# Designing a helical binder for a MerR-type protein from Enterococcus

Arg85 is a good place to start reading this site. It puts a positive charge beside a mostly greasy helical surface on the target, where Ile60, Ile64, His67 and Phe68 lie close by. A binder here has to satisfy both characters. The target is an HTH merR-type domain-containing protein from Enterococcus; MerR-family proteins are typically DNA-binding transcription regulators. Every structure and every outcome below is computed, and none has been measured in a laboratory.

Target sequence: MKNDTVKQLLESDDLLVGISELSKVTGVSPRQIRYWEQKGYIESTGEKNGNRKFKLPMVIKVEIIKHFLDEGYTLTAAVEKAQKRQKNIHQAKLLLRGIVKEIQQIDDQYTVIHLDDFSNKDGFYLIRDNKTNQTTYQIIEEKTEITIDLIGKWFEISEK

The binder is a 73-residue miniprotein built mainly from two helices. Helix 1 lies along the target's helices: binder Glu5 forms a salt bridge with target Arg85, while Phe8, Ile16, Val19 and Leu20 sit against hydrophobic side chains. Helix 2 covers target strands, with binder Phe53 against Ile113, Leu115 and Leu126, and Ser48 and Asp55 adding hydrogen bonds.

Starting design: SKSDEIIFNLSLIAVIFKVLAYNLLDDDDDDDDDDKKEKKKIANILKSAAKAFEDKAEGVKKEKKKEKKKKKQ

Co-folded model of the target and the binder:
Amino acid sequence: MKNDTVKQLLESDDLLVGISELSKVTGVSPRQIRYWEQKGYIESTGEKNGNRKFKLPMVIKVEIIKHFLDEGYTLTAAVEKAQKRQKNIHQAKLLLRGIVKEIQQIDDQYTVIHLDDFSNKDGFYLIRDNKTNQTTYQIIEEKTEITIDLIGKWFEISEK
Amino acid sequence: SKSDEIIFNLSLIAVIFKVLAYNLLDDDDDDDDDDKKEKKKIANILKSAAKAFEDKAEGVKKEKKKEKKKKKQ
Repeated sequence: MKNDTVKQLLESDDLLVGISELSKVTGVSPRQIRYWEQKGYIESTGEKNGNRKFKLPMVIKVEIIKHFLDEGYTLTAAVEKAQKRQKNIHQAKLLLRGIVKEIQQIDDQYTVIHLDDFSNKDGFYLIRDNKTNQTTYQIIEEKTEITIDLIGKWFEISEK
Repeated sequence: SKSDEIIFNLSLIAVIFKVLAYNLLDDDDDDDDDDKKEKKKIANILKSAAKAFEDKAEGVKKEKKKEKKKKKQ
């Protein structure tokens, strides 16, 4: 898969999930999500009559609130901390769009994620073997051709 | 700390990839069979990417716990 598909998805302002998907992604119960919306801590879009959808910035806000709750903060404090970080969520989306250079699937087995490490020299590669459910990573020269032989060597190194 | 920020950022990236996958699969019934197969293939790649970021975050978290135990010994 070429990076243009991933970039187009990341550029979309219409990334919406329902309350069930939001709950699955974040691990926050639908009851908690509805309560947080009632309190004004998060916002949905669309009609209030059961068609609640949440934009990506609100999904990220829910994840951040959960993160600080898990650290032991009160709900009010967690919301305040999430709100301070939310001003940069749009910038984080734009940064992530620039960081992900390519996602490939090789031999229907390996998913290879090529990330920019900002050095202009090396690239960060995250590799998942979808048959074994193992994941490894490497930092190597940016223009390296990713082959099955190279991936095999990377998994041999990561086993140790 | 720096490792706490890395764990947090990797977890956010994983969430983003999951949202992309769910958004792609939650679309309408107008797609033909070939489009549905392509969307499912792309969604599976995105879910695999999310899992890769989660696995890396868990690895960083485990390394942090090992360092704390060494310092207390």

Each trial changes the running best, which begins as this design.

## p.Val19Lys/p.Asp55Thr

Binder Val19, on helix 1, packs against target Leu56 and Val59. Asp55, on helix 2, hydrogen-bonds to target Thr135. What happens if the first becomes lysine and the second threonine?

The pair is predicted to be strongly deleterious, and the running best stays. The model finds no binding arrangement it trusts, so new contacts cannot be read. A likely contributor is lysine's charge, which is costly to place among hydrophobic side chains, but the two substitutions are not separated.

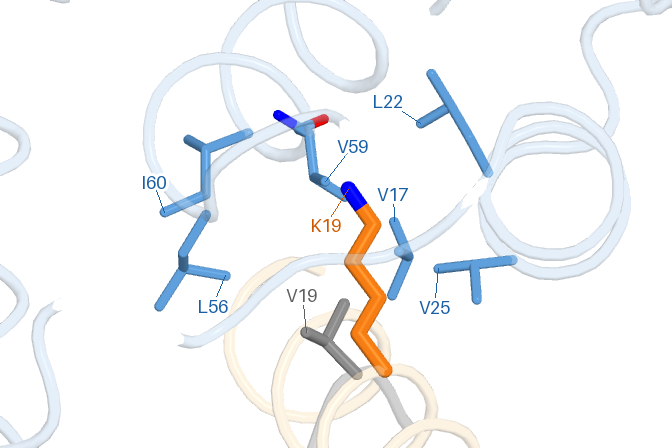
Close-up of p.Val19Lys laid onto the earlier design's pose, near target Leu56, Val59 and Ile60; the old side chain is gray, the new one orange and the target's residues blue. Throughout, dashed lines are the polar contacts of just the one model drawn; the text counts only contacts that most of the models share.

## p.Phe8Trp/p.Phe53His

Binder Phe8 touches target Ile64, His67 and Arg85 from helix 1, and Phe53 fills a hydrophobic patch of Ile113, Leu115 and Leu126 from helix 2. Can tryptophan and histidine take their places?

The double substitution is predicted to be neutral, so it is not carried forward. The whole pose shifts: Trp8 keeps only Ile64, His53 moves to Phe124, and Glu5 loses its salt bridge with Arg85. Binder Ile13, Phe17 and Leu24 pick up other hydrophobic contacts, which may offset the losses.

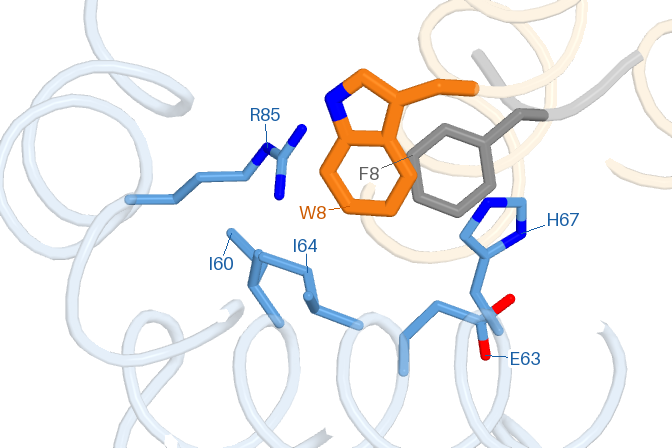
Close-up of p.Phe8Trp with target Ile64, His67 and Arg85.

## p.Lys18Tyr/p.Leu20Trp

Binder Lys18 lies against target Val25, and Leu20 nestles among Leu9, Leu10 and Leu15. Would larger aromatic side chains serve helix 1 at both positions?

This variant ranks far worse, leaving the running best unchanged. Again no binding arrangement is predicted with confidence. Tryptophan is much bulkier than leucine and may not fit among the three leucines, though the tyrosine could equally be at fault.

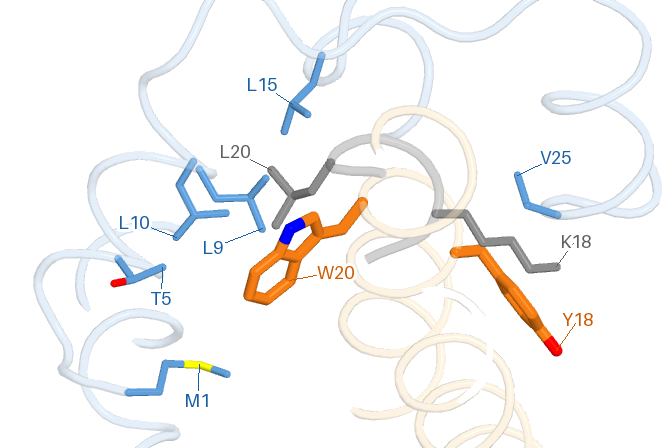
Close-up of p.Leu20Trp and p.Lys18Tyr with target Leu9, Leu10, Leu15 and Val25.

## p.Lys18Leu/p.Asp55Leu

The same Lys18 beside target Val25, and the same Asp55 bonded to Thr135, are now both replaced by leucine. Does trading two charges for two greasy side chains help?

It is expected to be a far weaker binder, and neither change is kept. No trustworthy pose emerges. Leucine cannot make the side-chain hydrogen bond that Asp55 made to Thr135, which is one plausible cost; the share owed to position 18 remains unknown.

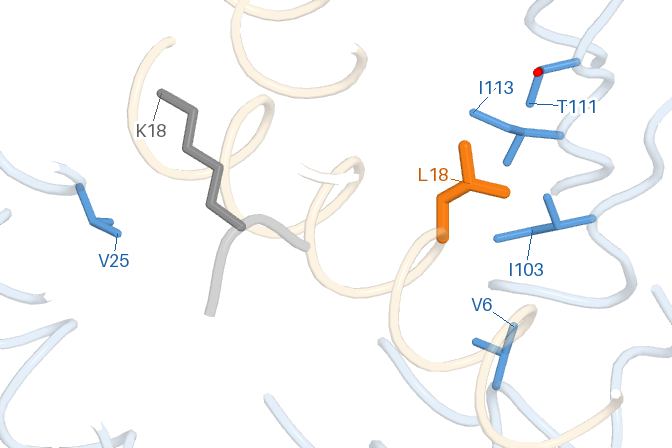
Close-up of p.Lys18Leu laid onto the earlier design's pose, with target Val25 and Ile103 among the residues drawn.

## p.Leu20Met

Leu20 returns, still packed against target Leu9, Leu10 and Leu15. This time the substitution is methionine, alone. How does a longer, unbranched hydrophobic side chain compare?

It ranks better and becomes the running best, so Met20 is carried forward. Met20 keeps Leu9 and Leu10 but no longer reaches Leu15. The contact list therefore does not explain the gain; methionine's flexibility may let it settle more easily.

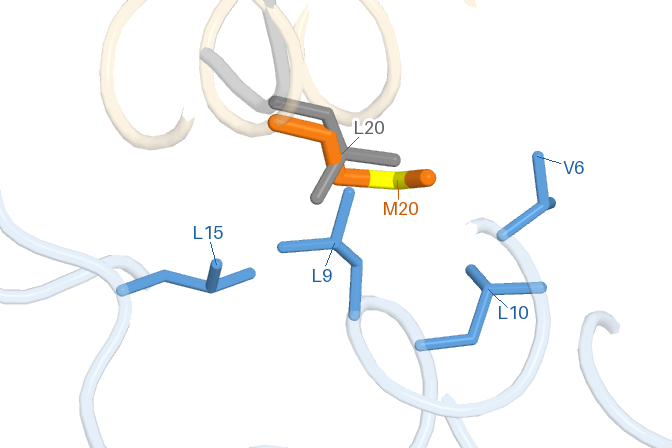
Close-up of p.Leu20Met with target Val6, Leu9, Leu10 and Leu15.

## p.Met20Leu/p.Asn23Thr

Here Met20, against target Leu9 and Leu10, goes back to leucine. Asn23, one turn further along helix 1, becomes threonine; it packs on target Leu15, and its side chain hydrogen-bonds to the backbone of Leu16. What does the pair do?

Predicted binding is diminished, and Met20 and Asn23 both stay. Leu20 regains Leu15, while Thr23 still packs there but loses the hydrogen bond to Leu16. That loss may matter, alongside the already less favored leucine.

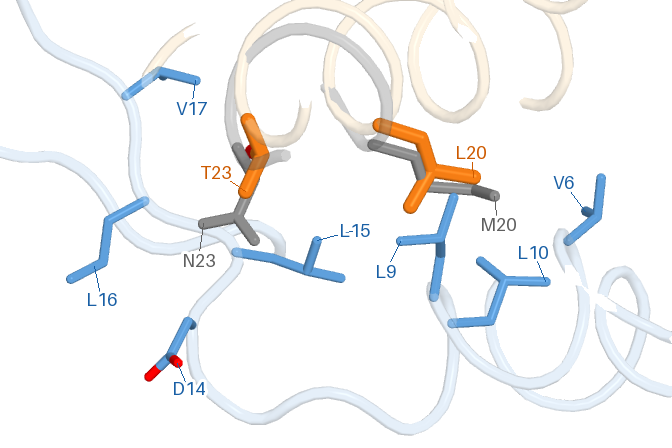
Close-up of p.Met20Leu and p.Asn23Thr with target Leu9, Leu10, Leu15 and Leu16.

## p.Ser48Trp

Binder Ser48, on helix 2, hydrogen-bonds to target Thr111 and Asn130 and rests against Thr111. Could tryptophan gain more by covering a wider area?

The substitution ranks worse and is dropped. Trp48 does spread over Thr111, Ile113, Arg128 and Thr135, but both hydrogen bonds disappear, and neighboring Ala49 loses Ile113. The likely lesson is that extra surface does not repay the lost polar contacts here.

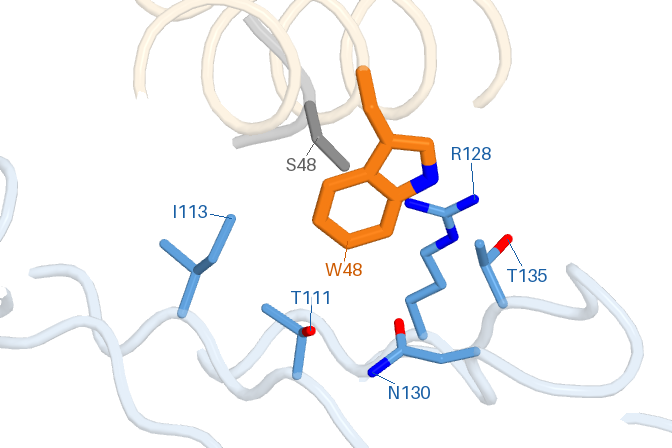
Close-up of p.Ser48Trp with target Thr111, Ile113, Arg128, Asn130 and Thr135.

## p.Ile13Leu/p.Ala52Lys

Binder Ile13 packs against target Leu96 from helix 1. Ala52, on helix 2, is a small residue against Leu126 and Arg128. What follows from leucine at the first and lysine at the second?

The model predicts a strongly deleterious effect, and the running best stands. No pose is confident enough to interpret. Lysine would bring a positive charge toward positively charged Arg128, a probable source of trouble, whereas Ile13 to leucine is a milder change in chemistry.

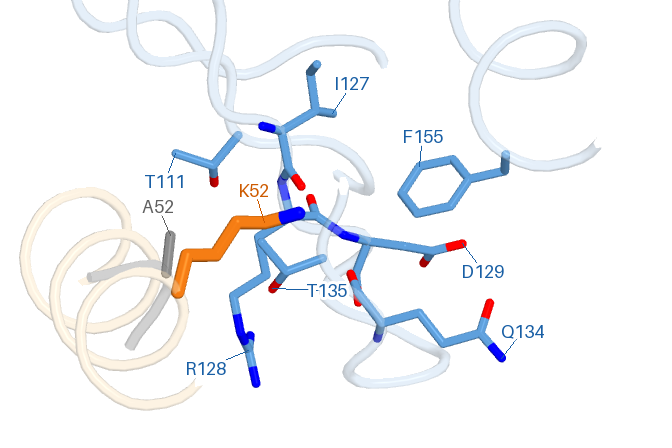
Close-up of p.Ala52Lys laid onto the earlier design's pose, with target Arg128 and Thr135 among the residues drawn.

## p.Phe8Leu/p.Ile16Thr

In the running best, binder Phe8 packs on target Ile64 and His67, and Ile16 on Ile60 and Leu96. Both are on helix 1. What if the aromatic ring becomes leucine and the isoleucine becomes the more polar threonine?

Together they are predicted to be beneficial, and both are carried forward. Leu8 holds Ile64 and His67 and adds Phe68; Thr16 keeps Leu96 but gives up Ile60. Leucine's smaller side chain may suit the space near Phe68, but this trial cannot divide the credit.

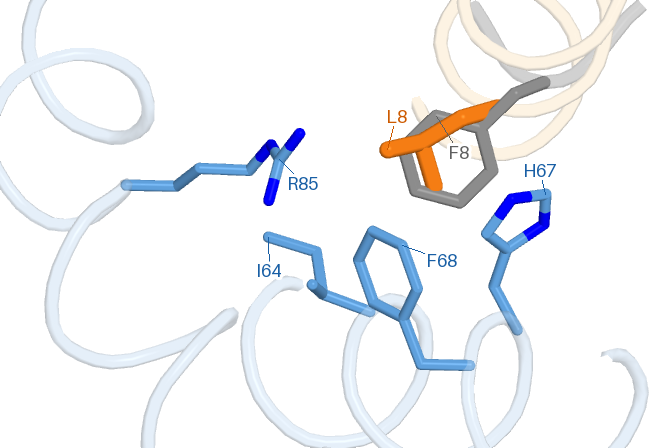
Close-up of p.Phe8Leu with target Ile64, His67, Phe68 and Arg85.

## p.Asp4Pro/p.Ile42Leu

Binder Asp4, near the start of helix 1, now sits close to target Glu71, negative beside negative. Ile42, on helix 2, packs on target Met1 and Thr5. Do proline and leucine improve on them?

The result is neutral, and the running best keeps Asp4 and Ile42. Pro4 makes no lasting contact with the target, and Leu42 retains only Met1. Removing a repulsion without putting an attraction in its place may gain little.

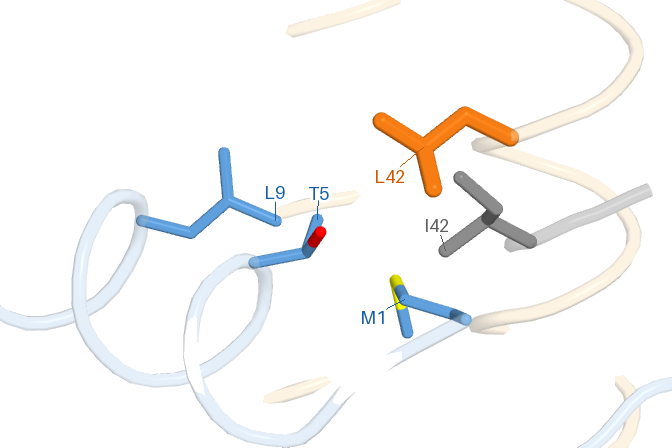
Close-up of p.Ile42Leu with target Met1, Thr5 and Leu9.

## p.Leu8Phe

Position 8 is tested by itself: Leu8, on target Ile64, His67 and Phe68, goes back to phenylalanine. Does the ring do as well in the present background?

It ranks worse, so Leu8 remains. Phe8 contacts Ile64, His67 and Arg85, trading Phe68 for the arginine. As the only substitution, this is clear computed support for leucine at position 8, probably because its size suits the surface better.

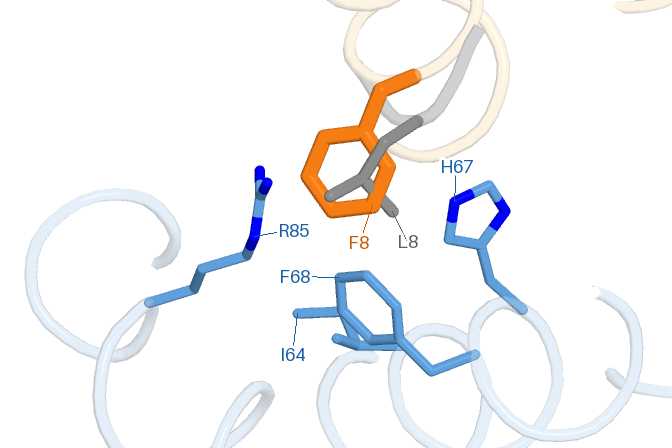
Close-up of p.Leu8Phe with target Ile64, His67, Phe68 and Arg85.

## p.Ala49Ile

Binder Ala49, on helix 2, makes only fleeting contact with target Ile113 and Leu126. Isoleucine offers more hydrophobic surface. Is there anything to gain?

The predicted effect is neutral, and alanine is retained. Ile49 packs properly on both Ile113 and Leu126, yet the ranking hardly moves. More contact is not automatically a better design, and the contacts do not say why.

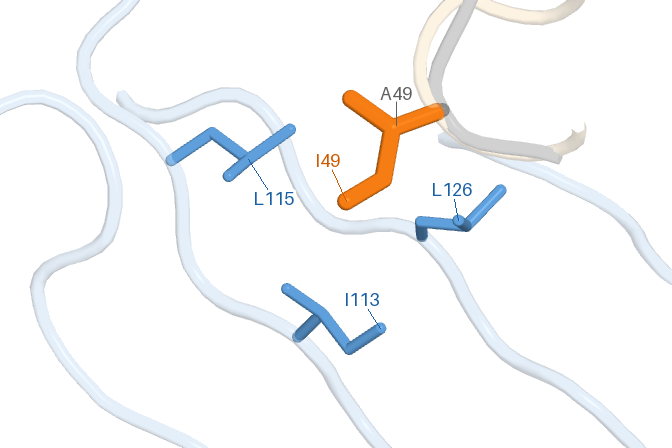
Close-up of p.Ala49Ile with target Ile113, Leu115 and Leu126.

## p.Asp4Ser/p.Leu12Ile

Asp4 still lies near target Glu71, while Leu12, in the middle of helix 1, packs on target Ile60, Glu63 and Ile64. What do serine and isoleucine do in their places?

This pair ranks better and becomes the running best, with both substitutions carried forward. Ser4 hydrogen-bonds to His67 through its backbone, and also to His67 and Glu71. Ile12 keeps Ile60 and Ile64 but drops Glu63. Exchanging a like-charge clash for hydrogen bonds is an attractive explanation, though Ile12 may share the credit.

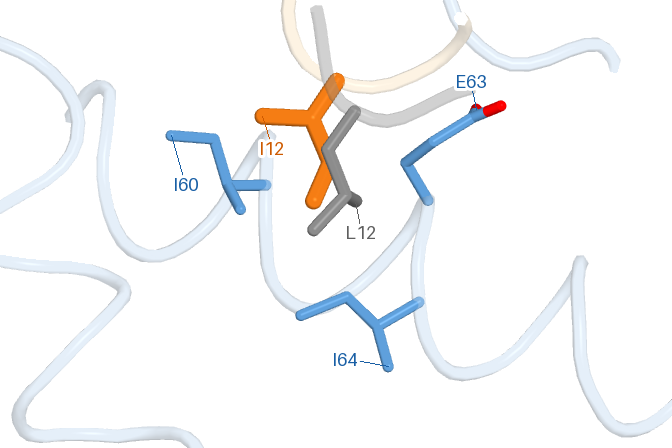
Close-up of p.Leu12Ile with target Ile60, Glu63 and Ile64.

## p.Ser11Asn/p.Glu38Asp

Binder Ser11, on helix 1, packs against target Glu63. Glu38, on helix 2, has no steady partner on the target. How much do asparagine and aspartate change?

Very little: the pair is predicted to be neutral and is not adopted. Asn11 still touches Glu63, and Asp38 still touches nothing steadily. Both swaps preserve polar character, which fits the flat result, although a few helix 2 contacts rearrange.

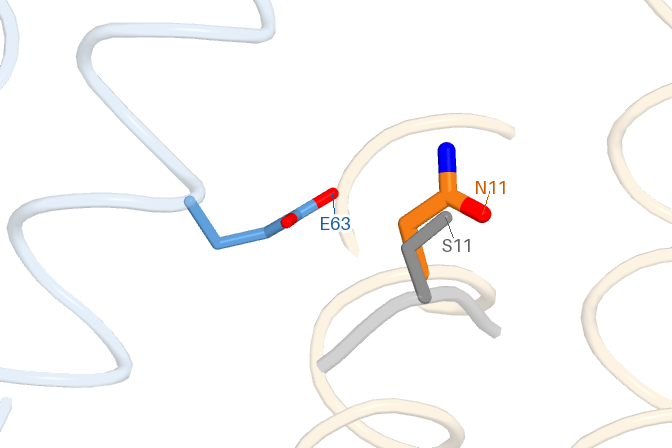
Close-up of p.Ser11Asn with target Glu63.

## p.Leu8Phe/p.Asn23Ser

Phenylalanine is tried again in place of Leu8, which packs on target Ile64, His67 and Phe68. It is joined by serine for Asn23, the residue bonded to the backbone of target Leu16. What does the combination bring?

It is expected to be a much weaker binder, and the running best is unchanged. Phe8 again swaps Phe68 for Arg85, Ser23 keeps Leu15 but not the bond to Leu16, and Ser4 loses its hydrogen bonds. Phenylalanine alone already ranked worse, in a slightly earlier background; losing Asn23's hydrogen bond may deepen the damage.

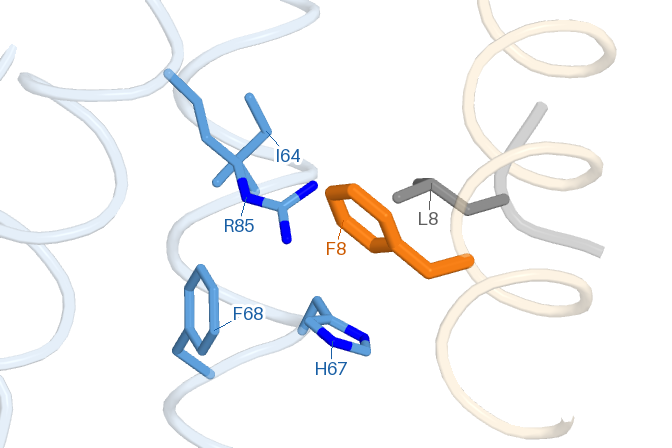
Close-up of p.Leu8Phe with target Ile64, His67, Phe68 and Arg85.

## p.Phe17Leu/p.Met20Ile

Binder Phe17 packs on target Ile103, and Met20 on Val6, Leu9 and Leu10. Are leucine and isoleucine adequate stand-ins on helix 1?

Roughly so: the pair is predicted to be neutral, and the original residues stay. Leu17 has no steady target contact, and Ile20 packs on Leu10 and Leu15. Hydrophobic character survives at both positions, which may be why little is lost.

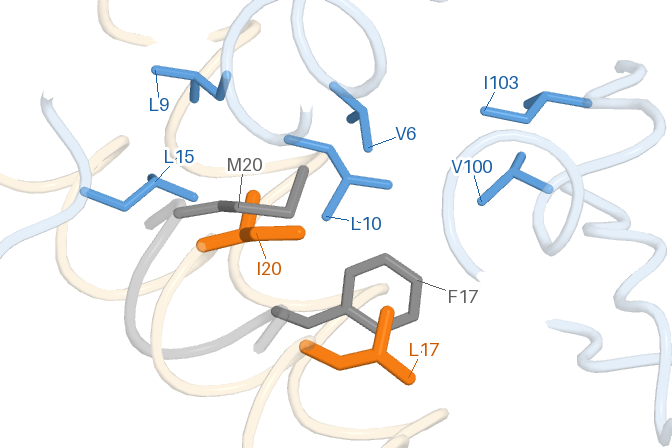
Close-up of p.Met20Ile and p.Phe17Leu with target Leu9, Leu10, Leu15 and Ile103.

## p.Leu8Tyr/p.Phe53Trp

Leu8, on target Ile64, His67 and Phe68, becomes tyrosine. Phe53, against Ile113, Leu115 and Leu126, becomes tryptophan. Can a larger aromatic side chain work at each?

The variant ranks far worse and is set aside. Tyr8 takes up Ile64, His67 and Arg85, while Trp53 leaves its patch for Ile99. Glu5 loses its salt bridge with Arg85, and Ser4 its backbone hydrogen bond to His67. Excess bulk is a reasonable suspect, but the blame cannot be divided.

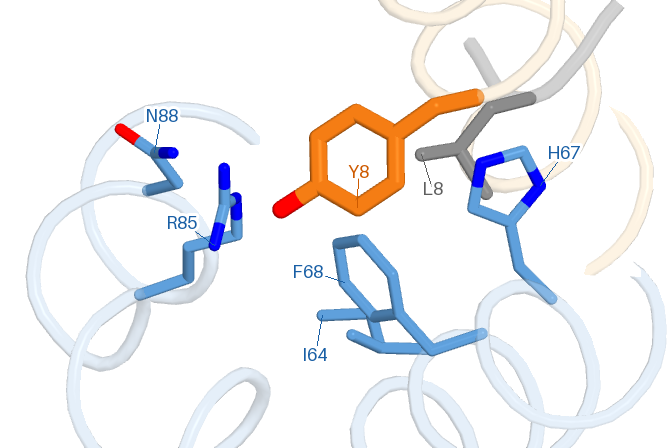
Close-up of p.Leu8Tyr with target Ile64, His67, Phe68 and Arg85.

## p.Asp27Arg

Binder Asp27 sits in the loop after helix 1 and has no steady contact with the target. Target Asp14 is nearby. Does an arginine there pay off?

The substitution is predicted to be neutral, and Asp27 stays. Arg27 forms a salt bridge with Asp14 and a hydrogen bond to its backbone, yet the ranking does not reward them. Salt bridges at exposed positions often add little, because water already satisfies the separated charges.

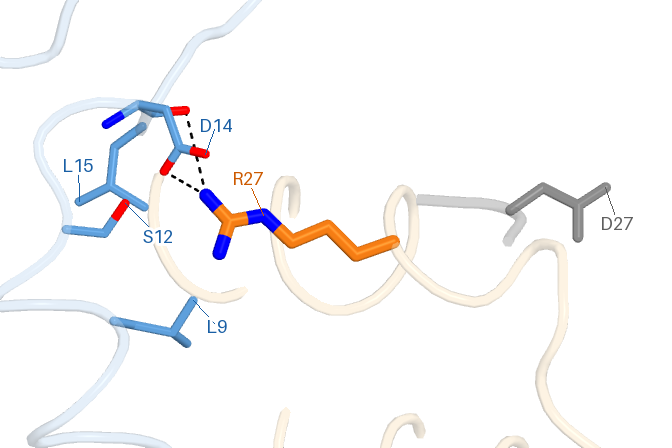
Close-up of p.Asp27Arg, the old binder laid onto the new pose, with target Asp14 and Leu15.

## p.Thr16Ile/p.Lys51Gly

Thr16 packs on target Leu56 and Leu96, and Lys51, on helix 2, lies along Arg128. What if isoleucine returns at 16 and glycine removes the lysine side chain?

The outcome is neutral, so neither substitution is taken up. Ile16 packs on Ile60 and Leu96, while Gly51 hardly meets Arg128. The lysine contact seems dispensable, unless isoleucine hides a small cost.

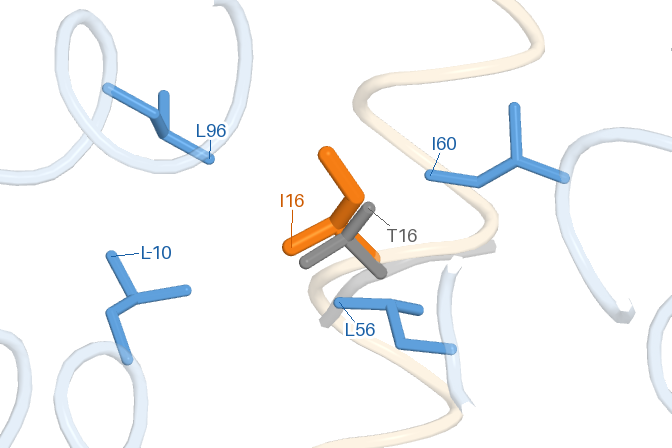
Close-up of p.Thr16Ile with target Leu56, Ile60 and Leu96.

## The final design

The overall best is the design carrying p.Asp4Ser, p.Phe8Leu, p.Leu12Ile, p.Ile16Thr and p.Leu20Met, all on helix 1. It ranks far better than the starting design, and its predicted interface is confident.

Final design: SKSSEIILNLSIIAVTFKVMAYNLLDDDDDDDDDDKKEKKKIANILKSAAKAFEDKAEGVKKEKKKEKKKKKQ

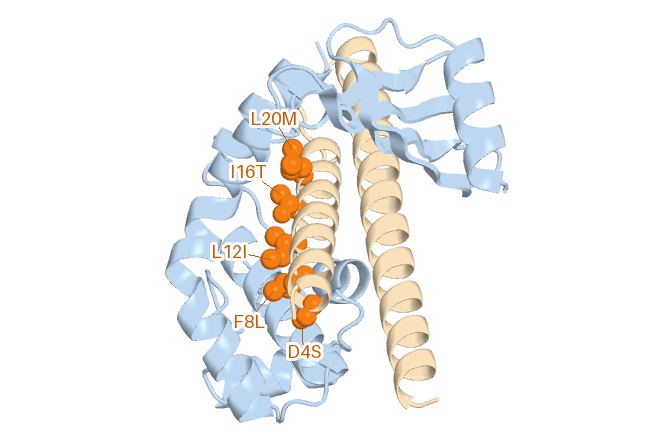
The whole final complex, with the target pale blue, the binder pale orange, and the side chains that differ from the start shown as orange spheres.

## What this target wants from a binder

The predictions favor a first helix with a well-fitted hydrophobic face. At position 8, leucine against target Ile64, His67 and Phe68 is the best-supported choice: phenylalanine ranks worse alone, and tyrosine fares badly in a pair. Position 20, facing Leu9 and Leu10, favors methionine over leucine; isoleucine looks tolerable, and tryptophan is a risk. Isoleucine at 12 belongs to a winning pair, while position 16 seems to accept threonine or isoleucine. Val19, between Leu56 and Val59, is best kept hydrophobic.

Polar groups matter where they have a partner. Serine at 4 can bond with His67 and Glu71, where aspartate brings like charge close to Glu71. Asn23 is worth keeping for its bond to the backbone of Leu16, since both variants that lose it rank lower, though each also changed another residue. On helix 2, small, polar Ser48 outranks tryptophan, and Asp55, bonded to Thr135, has no successful replacement so far.

The predictions advise against extra positive charge near Arg128 and against replacing Lys18 with a hydrophobic residue, but both warnings come from paired substitutions. Positions 11, 27, 38 and 49 appear forgiving. New contacts there, even a salt bridge, have not improved the ranking, so fit and well-placed hydrogen bonds deserve attention before sheer contact.